Researcher: This site mixes greasy and polar side chains across helices, a short strand and loops, so a binder has to cover the first kind while finding partners for the second. The target is an HTH luxR-type domain-containing protein from Sphingomonas: MLNATERVIAGRRATPTVHTPAPTSELLSLREREIAQLVTCGLSNKEIAQTLRISHWTVSTHLRRVFAKLDINRRVELCRLVTNENAPRLPG

The starting binder is a nanobody: QVQLQESGGGLVQAGGSLRLSCAASGIDISGSFMAWYRQTPGKQRERIAIITSGGNANYVDSVKGRFTISRDDAKNTMYLQMNSLIPEDTAVYYCNLDSFRGRPIAFFWGRGTQVTVSS

Structure prediction before any mutation:
């Protein structure tokens, strides 16, 4: 008999236990999300550093982690994760 | 269900001022980043100002020192104070809300308000 962990060593990947599919932004820390949001709004690393009042190096470090966590390589790939919501279907 | 409604646009003489407002409904703006974009015919929409959930702001060089973005989370409204307007500021101005909730990153857009600066 096994103690509910019959596949103790998957080895292939972590086994996230998510009842609903997690949006990709939930993989990111608070600071990483802030930086990712500013990238999707078109800010450069310099502008992000100025806006958040942190160093250029800190921005670059967080952004590298964002790319790794989202399995992307470029800023434009990050922007493709945005959905644009405009009004609408039917009036009110 | 989420709606952003810009107001305060219009015709103004060069050197004048306008204050734009963006009222949000269907979403609480606290915790979200918000921005003003503008677009002239035939050009790409450009972000001119952004304000973080914590109130930090950033501006593109062409408006820095003349425009001020602000937010009033209790009124669920963002503002753009536009001073020392020049004809090059003529554009449709759009409100943008970048949801911070950790669902798919959702940008919400307003319908835009026309600002026309005459010489």
């Amino acid at each position: 008999m096994l103690n509910a962990t019959e596949r103790v060593i998957a080895g292939r990947r972590a086994t996230p236990t998510v009842h609903t599919p997690a949006p990709t932004s939930e993989l990111l820390s608070l600071r990483e999300r802030e930086i990712a949001q500013l990238v999707t709004c078109g800010l450069s690393n310099k502008e992000i550093a100025q806006t958040l009042r942190i160093s250029h190096w800190t921005v670059s470090t967080h952004l590298r982690r964002v790319f790794a966590k989202l399995d992307i390589n470029r800023r434009v790939e990050l922007c493709r994760l945005v959905t644009n919501e405009n009004a609408p279907r039917l009036p009110g | 269900q989420v709606q952003l409604q810009e107001s305060g646009g219009g015709l103004v003489q060069a050197g004048g001022s306008l204050r734009l407002s963006c009222a949000a409904s269907g979403i609480d703006i606290s915790g979200s980043f918000m921005a003003w974009y503008r677009q002239t015919p035939g050009k790409q929409r450009e972000r001119i100002a952004i304000i973080t959930s914590g109130g930090n702001a950033n501006y593109v060089d062409s408006v820095k020192g003349r425009f001020t973005i602000s937010r009033d989370d209790a009124k669920n409204t963002m503002y753009l104070q536009m001073n020392s307007l020049i004809p090059e500021d003529t554009a449709v101005y759009y409100c943008n809300l970048d949801s911070f909730r950790g669902r798919p990153i959702a940008f919400f857009w307003g319908r835009g308000t026309q600002v026309t600066v005459s010489s």

Modeller: The structures and the effect of each mutation are computed, not measured. Residues are numbered sequentially along each chain, without an antibody scheme. Every mutation is in the binder, and each variant is compared with the reference, the best design so far.

Researcher: I only want variants that improve binding. Does Asn56Val qualify?

Modeller: It doesn't; predicted binding falls sharply. In CDR2, Asn56 rests against target Thr51 and hydrogen-bonds to its backbone. Valine's side chain cannot make that bond, which may explain the loss, but the variant's placement is too uncertain to read new contacts from.

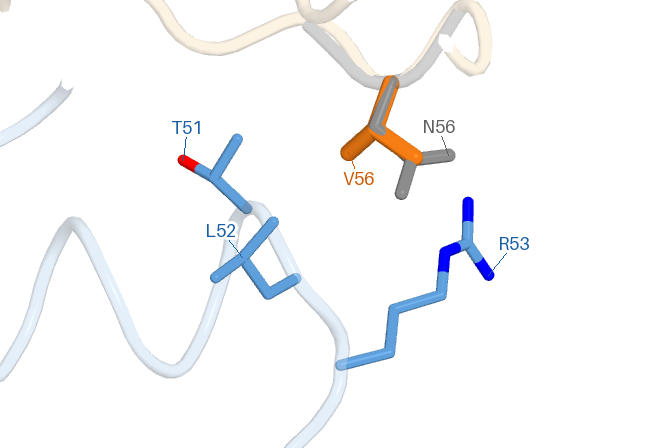
Asn56Val laid onto the reference pose near target Thr51, Leu52 and Arg53, with the old side chain gray, the new one orange and target residues blue. Throughout, dashed lines are the polar contacts of just the one model drawn; the text follows the consensus of the predictions, so the two can differ.

Researcher: Does Phe108Tyr leave binding intact?

Modeller: Yes, it is essentially untouched in the prediction. Either ring at this CDR3 position lies against target Glu85, and the added hydroxyl finds no partner on the target. Small gains elsewhere come with a lost hydrogen bond from binder Asp98 to target Gln37. Phenylalanine stays.

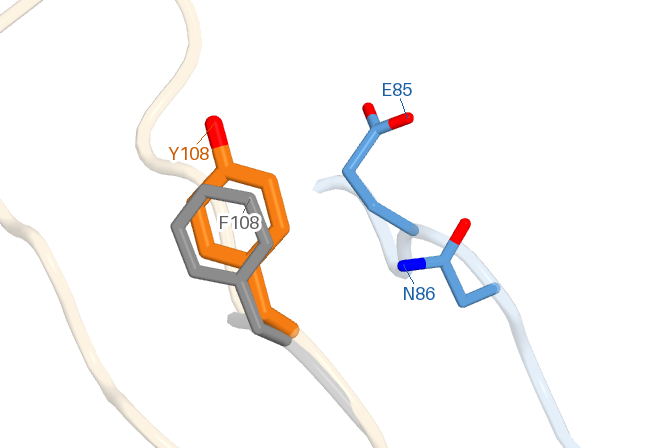
Phe108Tyr with target Glu85 and Asn86.

Researcher: How does Ile105Met fare against the reference?

Modeller: It is predicted to fare about equally. Both residues touch target Val82 and make a backbone hydrogen bond with target Thr83, pairing CDR3 with the target's strand. A flexible hydrophobic side chain seems to serve as well as the branched one, so the reference stands.

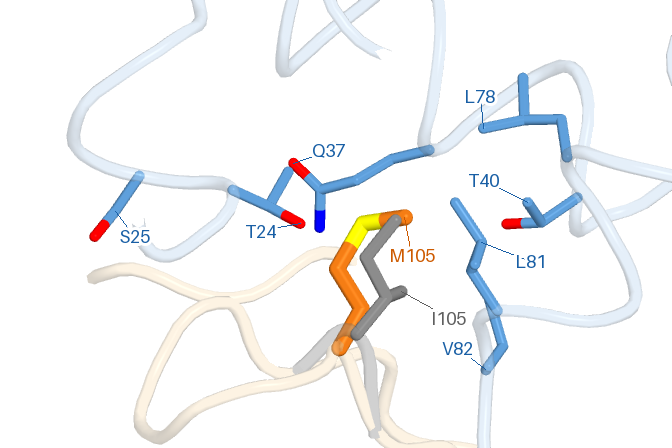
Ile105Met with nearby target residues including Thr40, Leu81 and Val82.

Researcher: Would Ile105Leu leave binding unaffected?

Modeller: Yes, essentially, as modelled. Leucine keeps the Val82 contact and the backbone pairing, and adds contact with target Thr24 and further backbone bonding to Thr83. Those extras bring no clear benefit, and isoleucine remains.

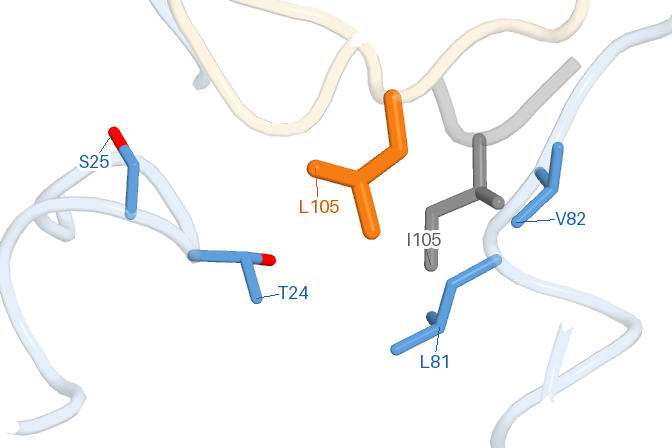
Ile105Leu with target Thr24, Ser25, Leu81 and Val82.

Researcher: What is your estimate for Ser99Arg: does it strengthen, weaken or preserve binding?

Modeller: It weakens binding, by this estimate. Ser99 in CDR3 only grazes target Gln37, and arginine makes no lasting contact with the target. The contacts say little about why; perhaps the long, charged side chain disturbs the loop.

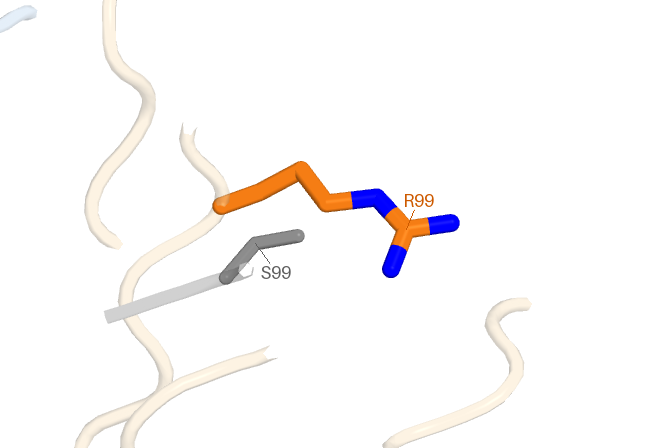
Ser99Arg, with no target residue near enough to draw.

Researcher: Good or bad for binding: Phe33Leu?

Modeller: Very good in the prediction, and it becomes the reference. In CDR1, Phe33 lies against target Glu34, Gln37 and Leu38. Leucine keeps the last two and exchanges Glu34 for Cys41, further along that helix. Binder Gly31 gains a backbone hydrogen bond to Gln37 and binder Thr52 reaches Leu38, although binder Arg47 and Ile50 give up some packing. The smaller side chain probably lets the neighbouring loops settle better against the helix.

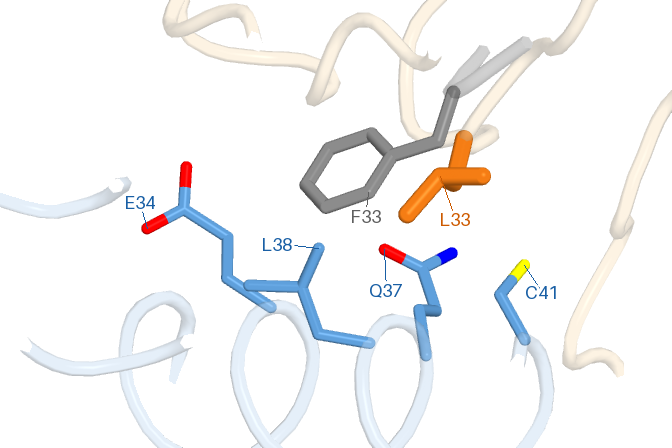
Phe33Leu with target Glu34, Gln37, Leu38 and Cys41.

Researcher: Does Pro104Leu qualify as an improvement?

Modeller: It qualifies; predicted binding goes up, and the reference now carries both leucines. Pro104 in CDR3 touches target Thr83, whereas leucine meets target Leu81. That hydrophobic match may help, as may freeing the backbone from proline's ring beside the strand pairing. Other contacts shift both ways, including loss of the bond from binder Gly31, so the cause is hard to pin down.

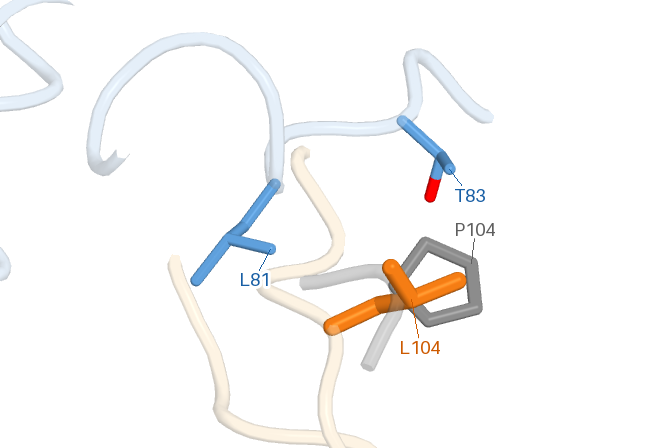
Pro104Leu with target Leu81 and Thr83.

Researcher: Is binding left intact by Ser32Val?

Modeller: No, it is predicted to suffer. Ser32 in CDR1 just brushes target Gln37, and valine has no stable target contact. The backbone hydrogen bond from binder Gly54 to target Glu34 also disappears, suggesting that a branched, nonpolar residue here unsettles neighbouring CDR2.

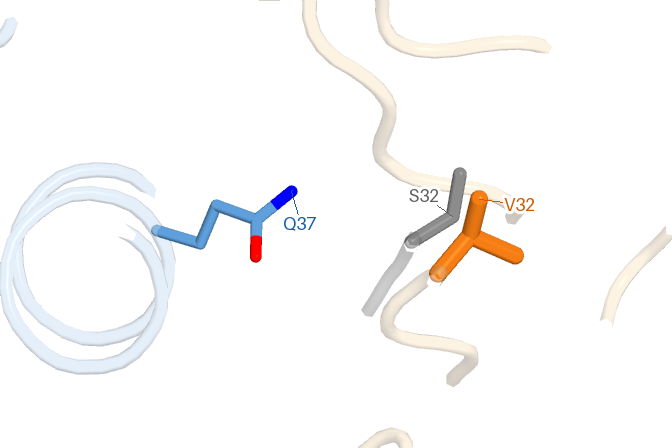
Ser32Val with target Gln37.

Researcher: How does Ile105Trp compare with the reference?

Modeller: It fares worse in the prediction. Tryptophan keeps target Val82 and spreads across Ala36, Gln37, Thr40, Leu78 and Leu81, but the position loses its backbone hydrogen bonds with Leu81 and Thr83. Binder Leu104 also leaves Leu81. Methionine and leucine preserved the pairing in the starting design, so the likely problem is bulk prying the backbones apart.

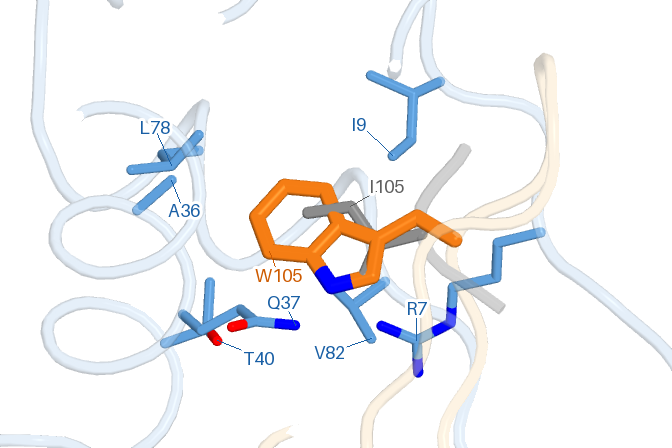
Ile105Trp with nearby target residues including Ala36, Gln37, Thr40, Leu78 and Val82.

Researcher: Is it true that Phe107Arg would leave binding unaffected?

Modeller: No, binding is expected to rise, and this variant becomes the reference. Phe107 in CDR3 covers target Thr40, Cys41, Val82 and Asn84. Arginine retains the Val82 contact and the backbone pairing with target Thr83 and Glu85, while hydrogen-bonding to the backbone of Thr40. Binder Arg103 also gains a bond to the backbone of target Lys69, though binder Asp98 loses its bond to Thr40. Arginine plausibly suits the spot because its stem can pack while its tip donates to a carbonyl.

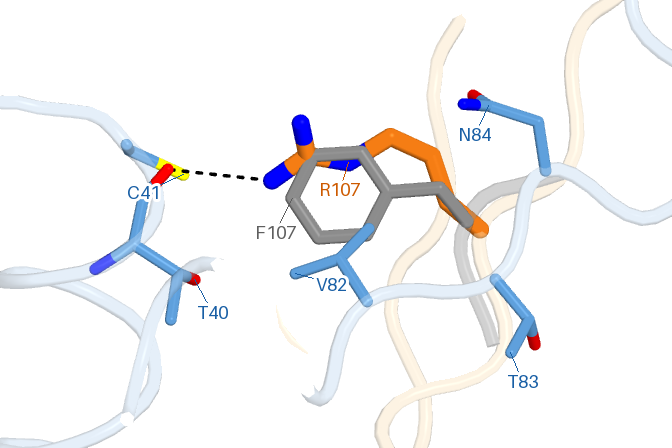
Phe107Arg with target Thr40, Cys41, Val82, Thr83 and Asn84.

Researcher: Would you expect Asp28Ser to strengthen, weaken or preserve binding?

Modeller: I would expect it to preserve binding. Asp28 in CDR1 touches His19 in a target loop, and serine lets that contact go. It appears to be a peripheral contact worth little. The reference keeps aspartate.

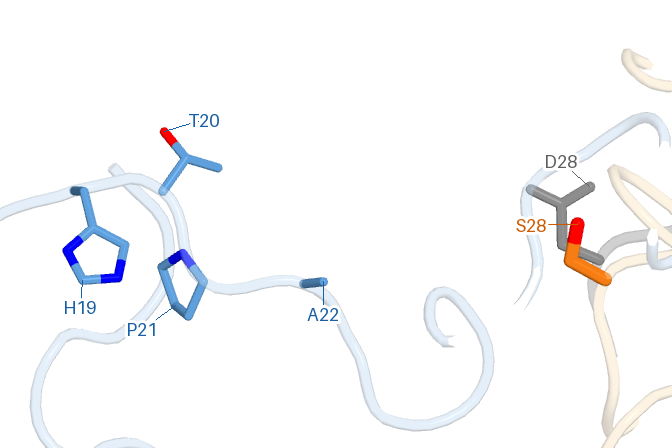
Asp28Ser with target His19, Thr20, Pro21 and Ala22.

Researcher: Is Phe108Gly good or bad for binding?

Modeller: Bad, as computed. The ring now rests on target Glu85 and Asn86, while glycine scarcely reaches Glu85. Binder Arg101 gains a salt bridge to Glu85, but Arg103 loses its bond to target Lys69. Since tyrosine was tolerated earlier, the position seems to benefit from a sizeable side chain, and glycine may also loosen the backbone.

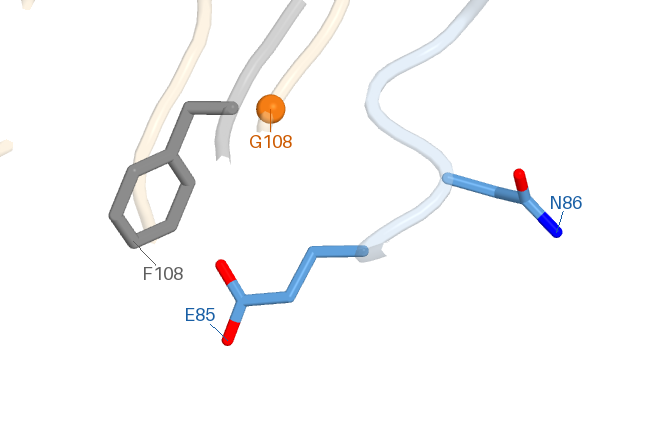
Phe108Gly with target Glu85 and Asn86.

Researcher: Would Ile27Tyr count as an improvement?

Modeller: It wouldn't; predicted binding goes down. Neither residue at this CDR1 position holds a target contact. Yet binder Leu33 leaves target Cys41, binder Thr52 leaves target Leu38, and binder Gly54 loses its bond to target Glu34. I infer that isoleucine supports the loops from within the nanobody, and that the larger ring shifts them.

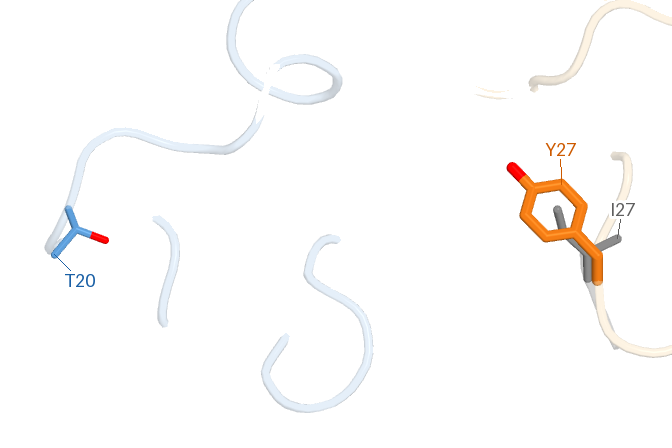
Ile27Tyr with target Thr20.

Researcher: Does binding survive Gly26Gln?

Modeller: Yes, it is essentially unchanged in the prediction. Neither glycine nor glutamine at this edge of CDR1 engages the target consistently, so the added amide has no evident job. Glycine stays.

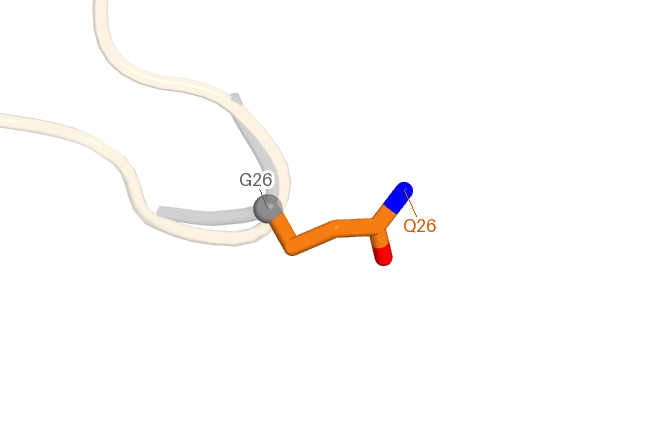
Gly26Gln, with no target residue within drawing range.

Researcher: How does Ser99Gly fare?

Modeller: About equally, as modelled, so serine stays. Both only skim target Gln37. CDR3 trades contacts: Gly102 pairs with the backbone of target Thr24, while Phe100 loses some packing and Arg103 its bond to target Lys69. Taken with the arginine variant, this suggests that small residues suit position 99.

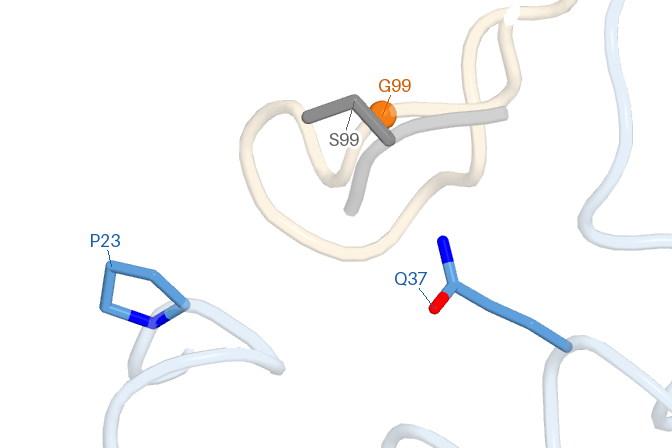
Ser99Gly with target Pro23 and Gln37.

Researcher: Would binding be unaffected by Gly26Asp?

Modeller: Yes, predicted binding is essentially unaffected. Aspartate, like glycine and glutamine, makes no sustained target contact here. The position seems to tolerate a negative charge without profiting from it, and the reference is unchanged.

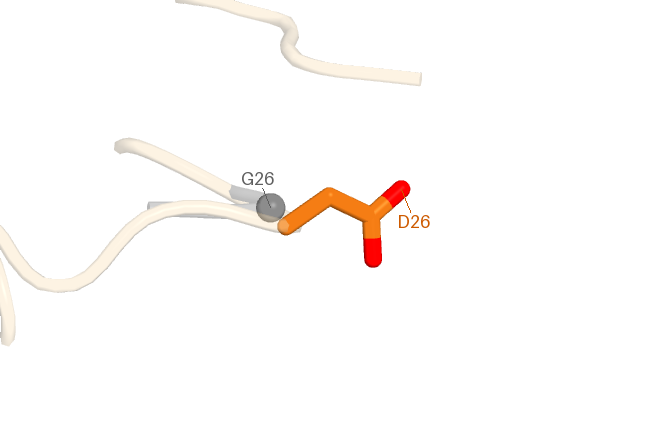
Gly26Asp, with no target residue close enough to show.

Researcher: What is your best estimate for Phe100Arg: stronger, weaker or the same?

Modeller: Weaker, by this estimate. Phe100 in CDR3 nestles against target Leu28, Arg33, Ala36 and Gln37. Arginine keeps only Arg33, bringing positive charges together. Binder Ser53 and Gly54 also lose their bonds to target Glu34, despite a new salt bridge from binder Arg101 to target Glu85. Lost packing and charge repulsion probably both contribute.

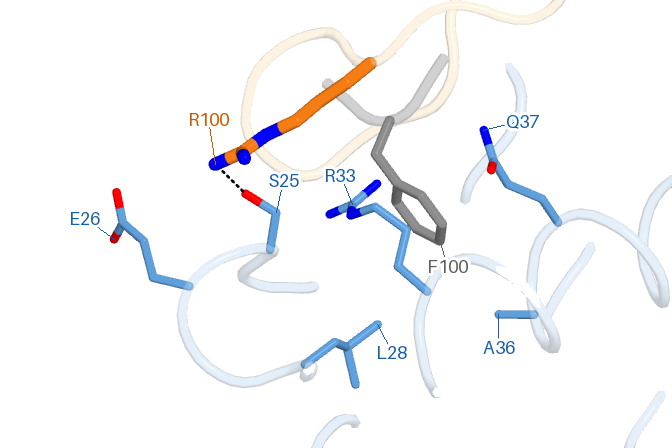
Phe100Arg with nearby target residues including Leu28, Arg33, Ala36 and Gln37.

Researcher: And Asp98Gln, good or bad?

Modeller: Neither, in the prediction. Both residues at this CDR3 position bond through their backbone to target Gln37, which needs no particular side chain. Glutamine adds a hydrogen bond to target Thr40, but binder Ile105 loses contact with that threonine. The exchange appears even, and aspartate stays.

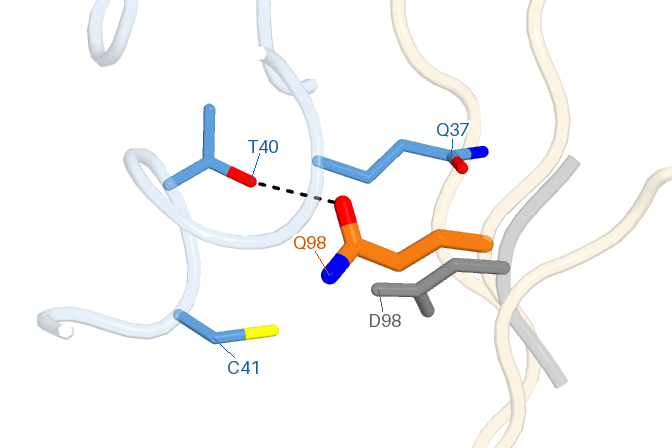
Asp98Gln with target Gln37, Thr40 and Cys41.

Researcher: Which design comes out best, and what does this target want from a binder?

Modeller: The best carries Phe33Leu, Pro104Leu and Phe107Arg. It is predicted to bind far better than the start, with a confidently modelled interface. Its sequence is: QVQLQESGGGLVQAGGSLRLSCAASGIDISGSLMAWYRQTPGKQRERIAIITSGGNANYVDSVKGRFTISRDDAKNTMYLQMNSLIPEDTAVYYCNLDSFRGRLIARFWGRGTQVTVSS

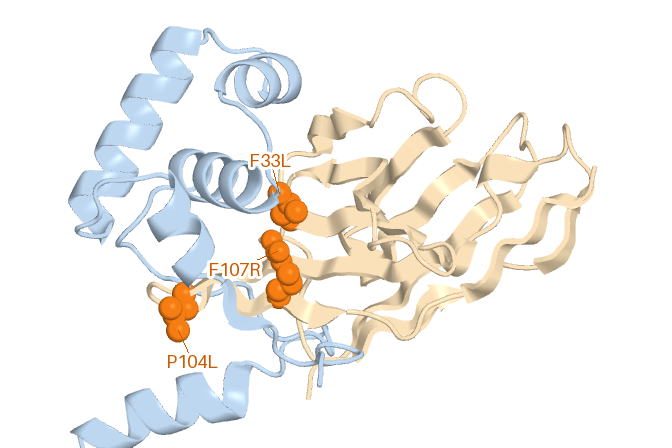
The whole final complex, with the target pale blue, the binder pale orange and side chains that differ from the start as orange spheres.

Modeller: Along the target's helices, the predictions favor leucine at binder position 33 against Leu38 and Cys41, an uncharged ring at 100 beside Arg33 and Ala36, and asparagine at 56 to bond with the backbone of Thr51. They also favor keeping CDR2's hydrogen bonds to target Glu34, which weaken or vanish in several poorer variants.

Along the target's strand, they favor unbroken backbone pairing with CDR3. Around that pairing, the binder does best with leucine at 104 against target Leu81, a medium-sized hydrophobic residue at 105 against Val82, arginine at 107 reaching the backbone of Thr40, and an aromatic ring at 108 over Glu85.

Binder positions 26, 28 and 98 tolerate the substitutions tried. The predictions disfavor valine at 32 or 56, tyrosine at 27, arginine at 99 or 100, tryptophan at 105 and glycine at 108. Above all, they favor side chains that fit without displacing the backbone hydrogen bonds, even over ones that touch more of the target.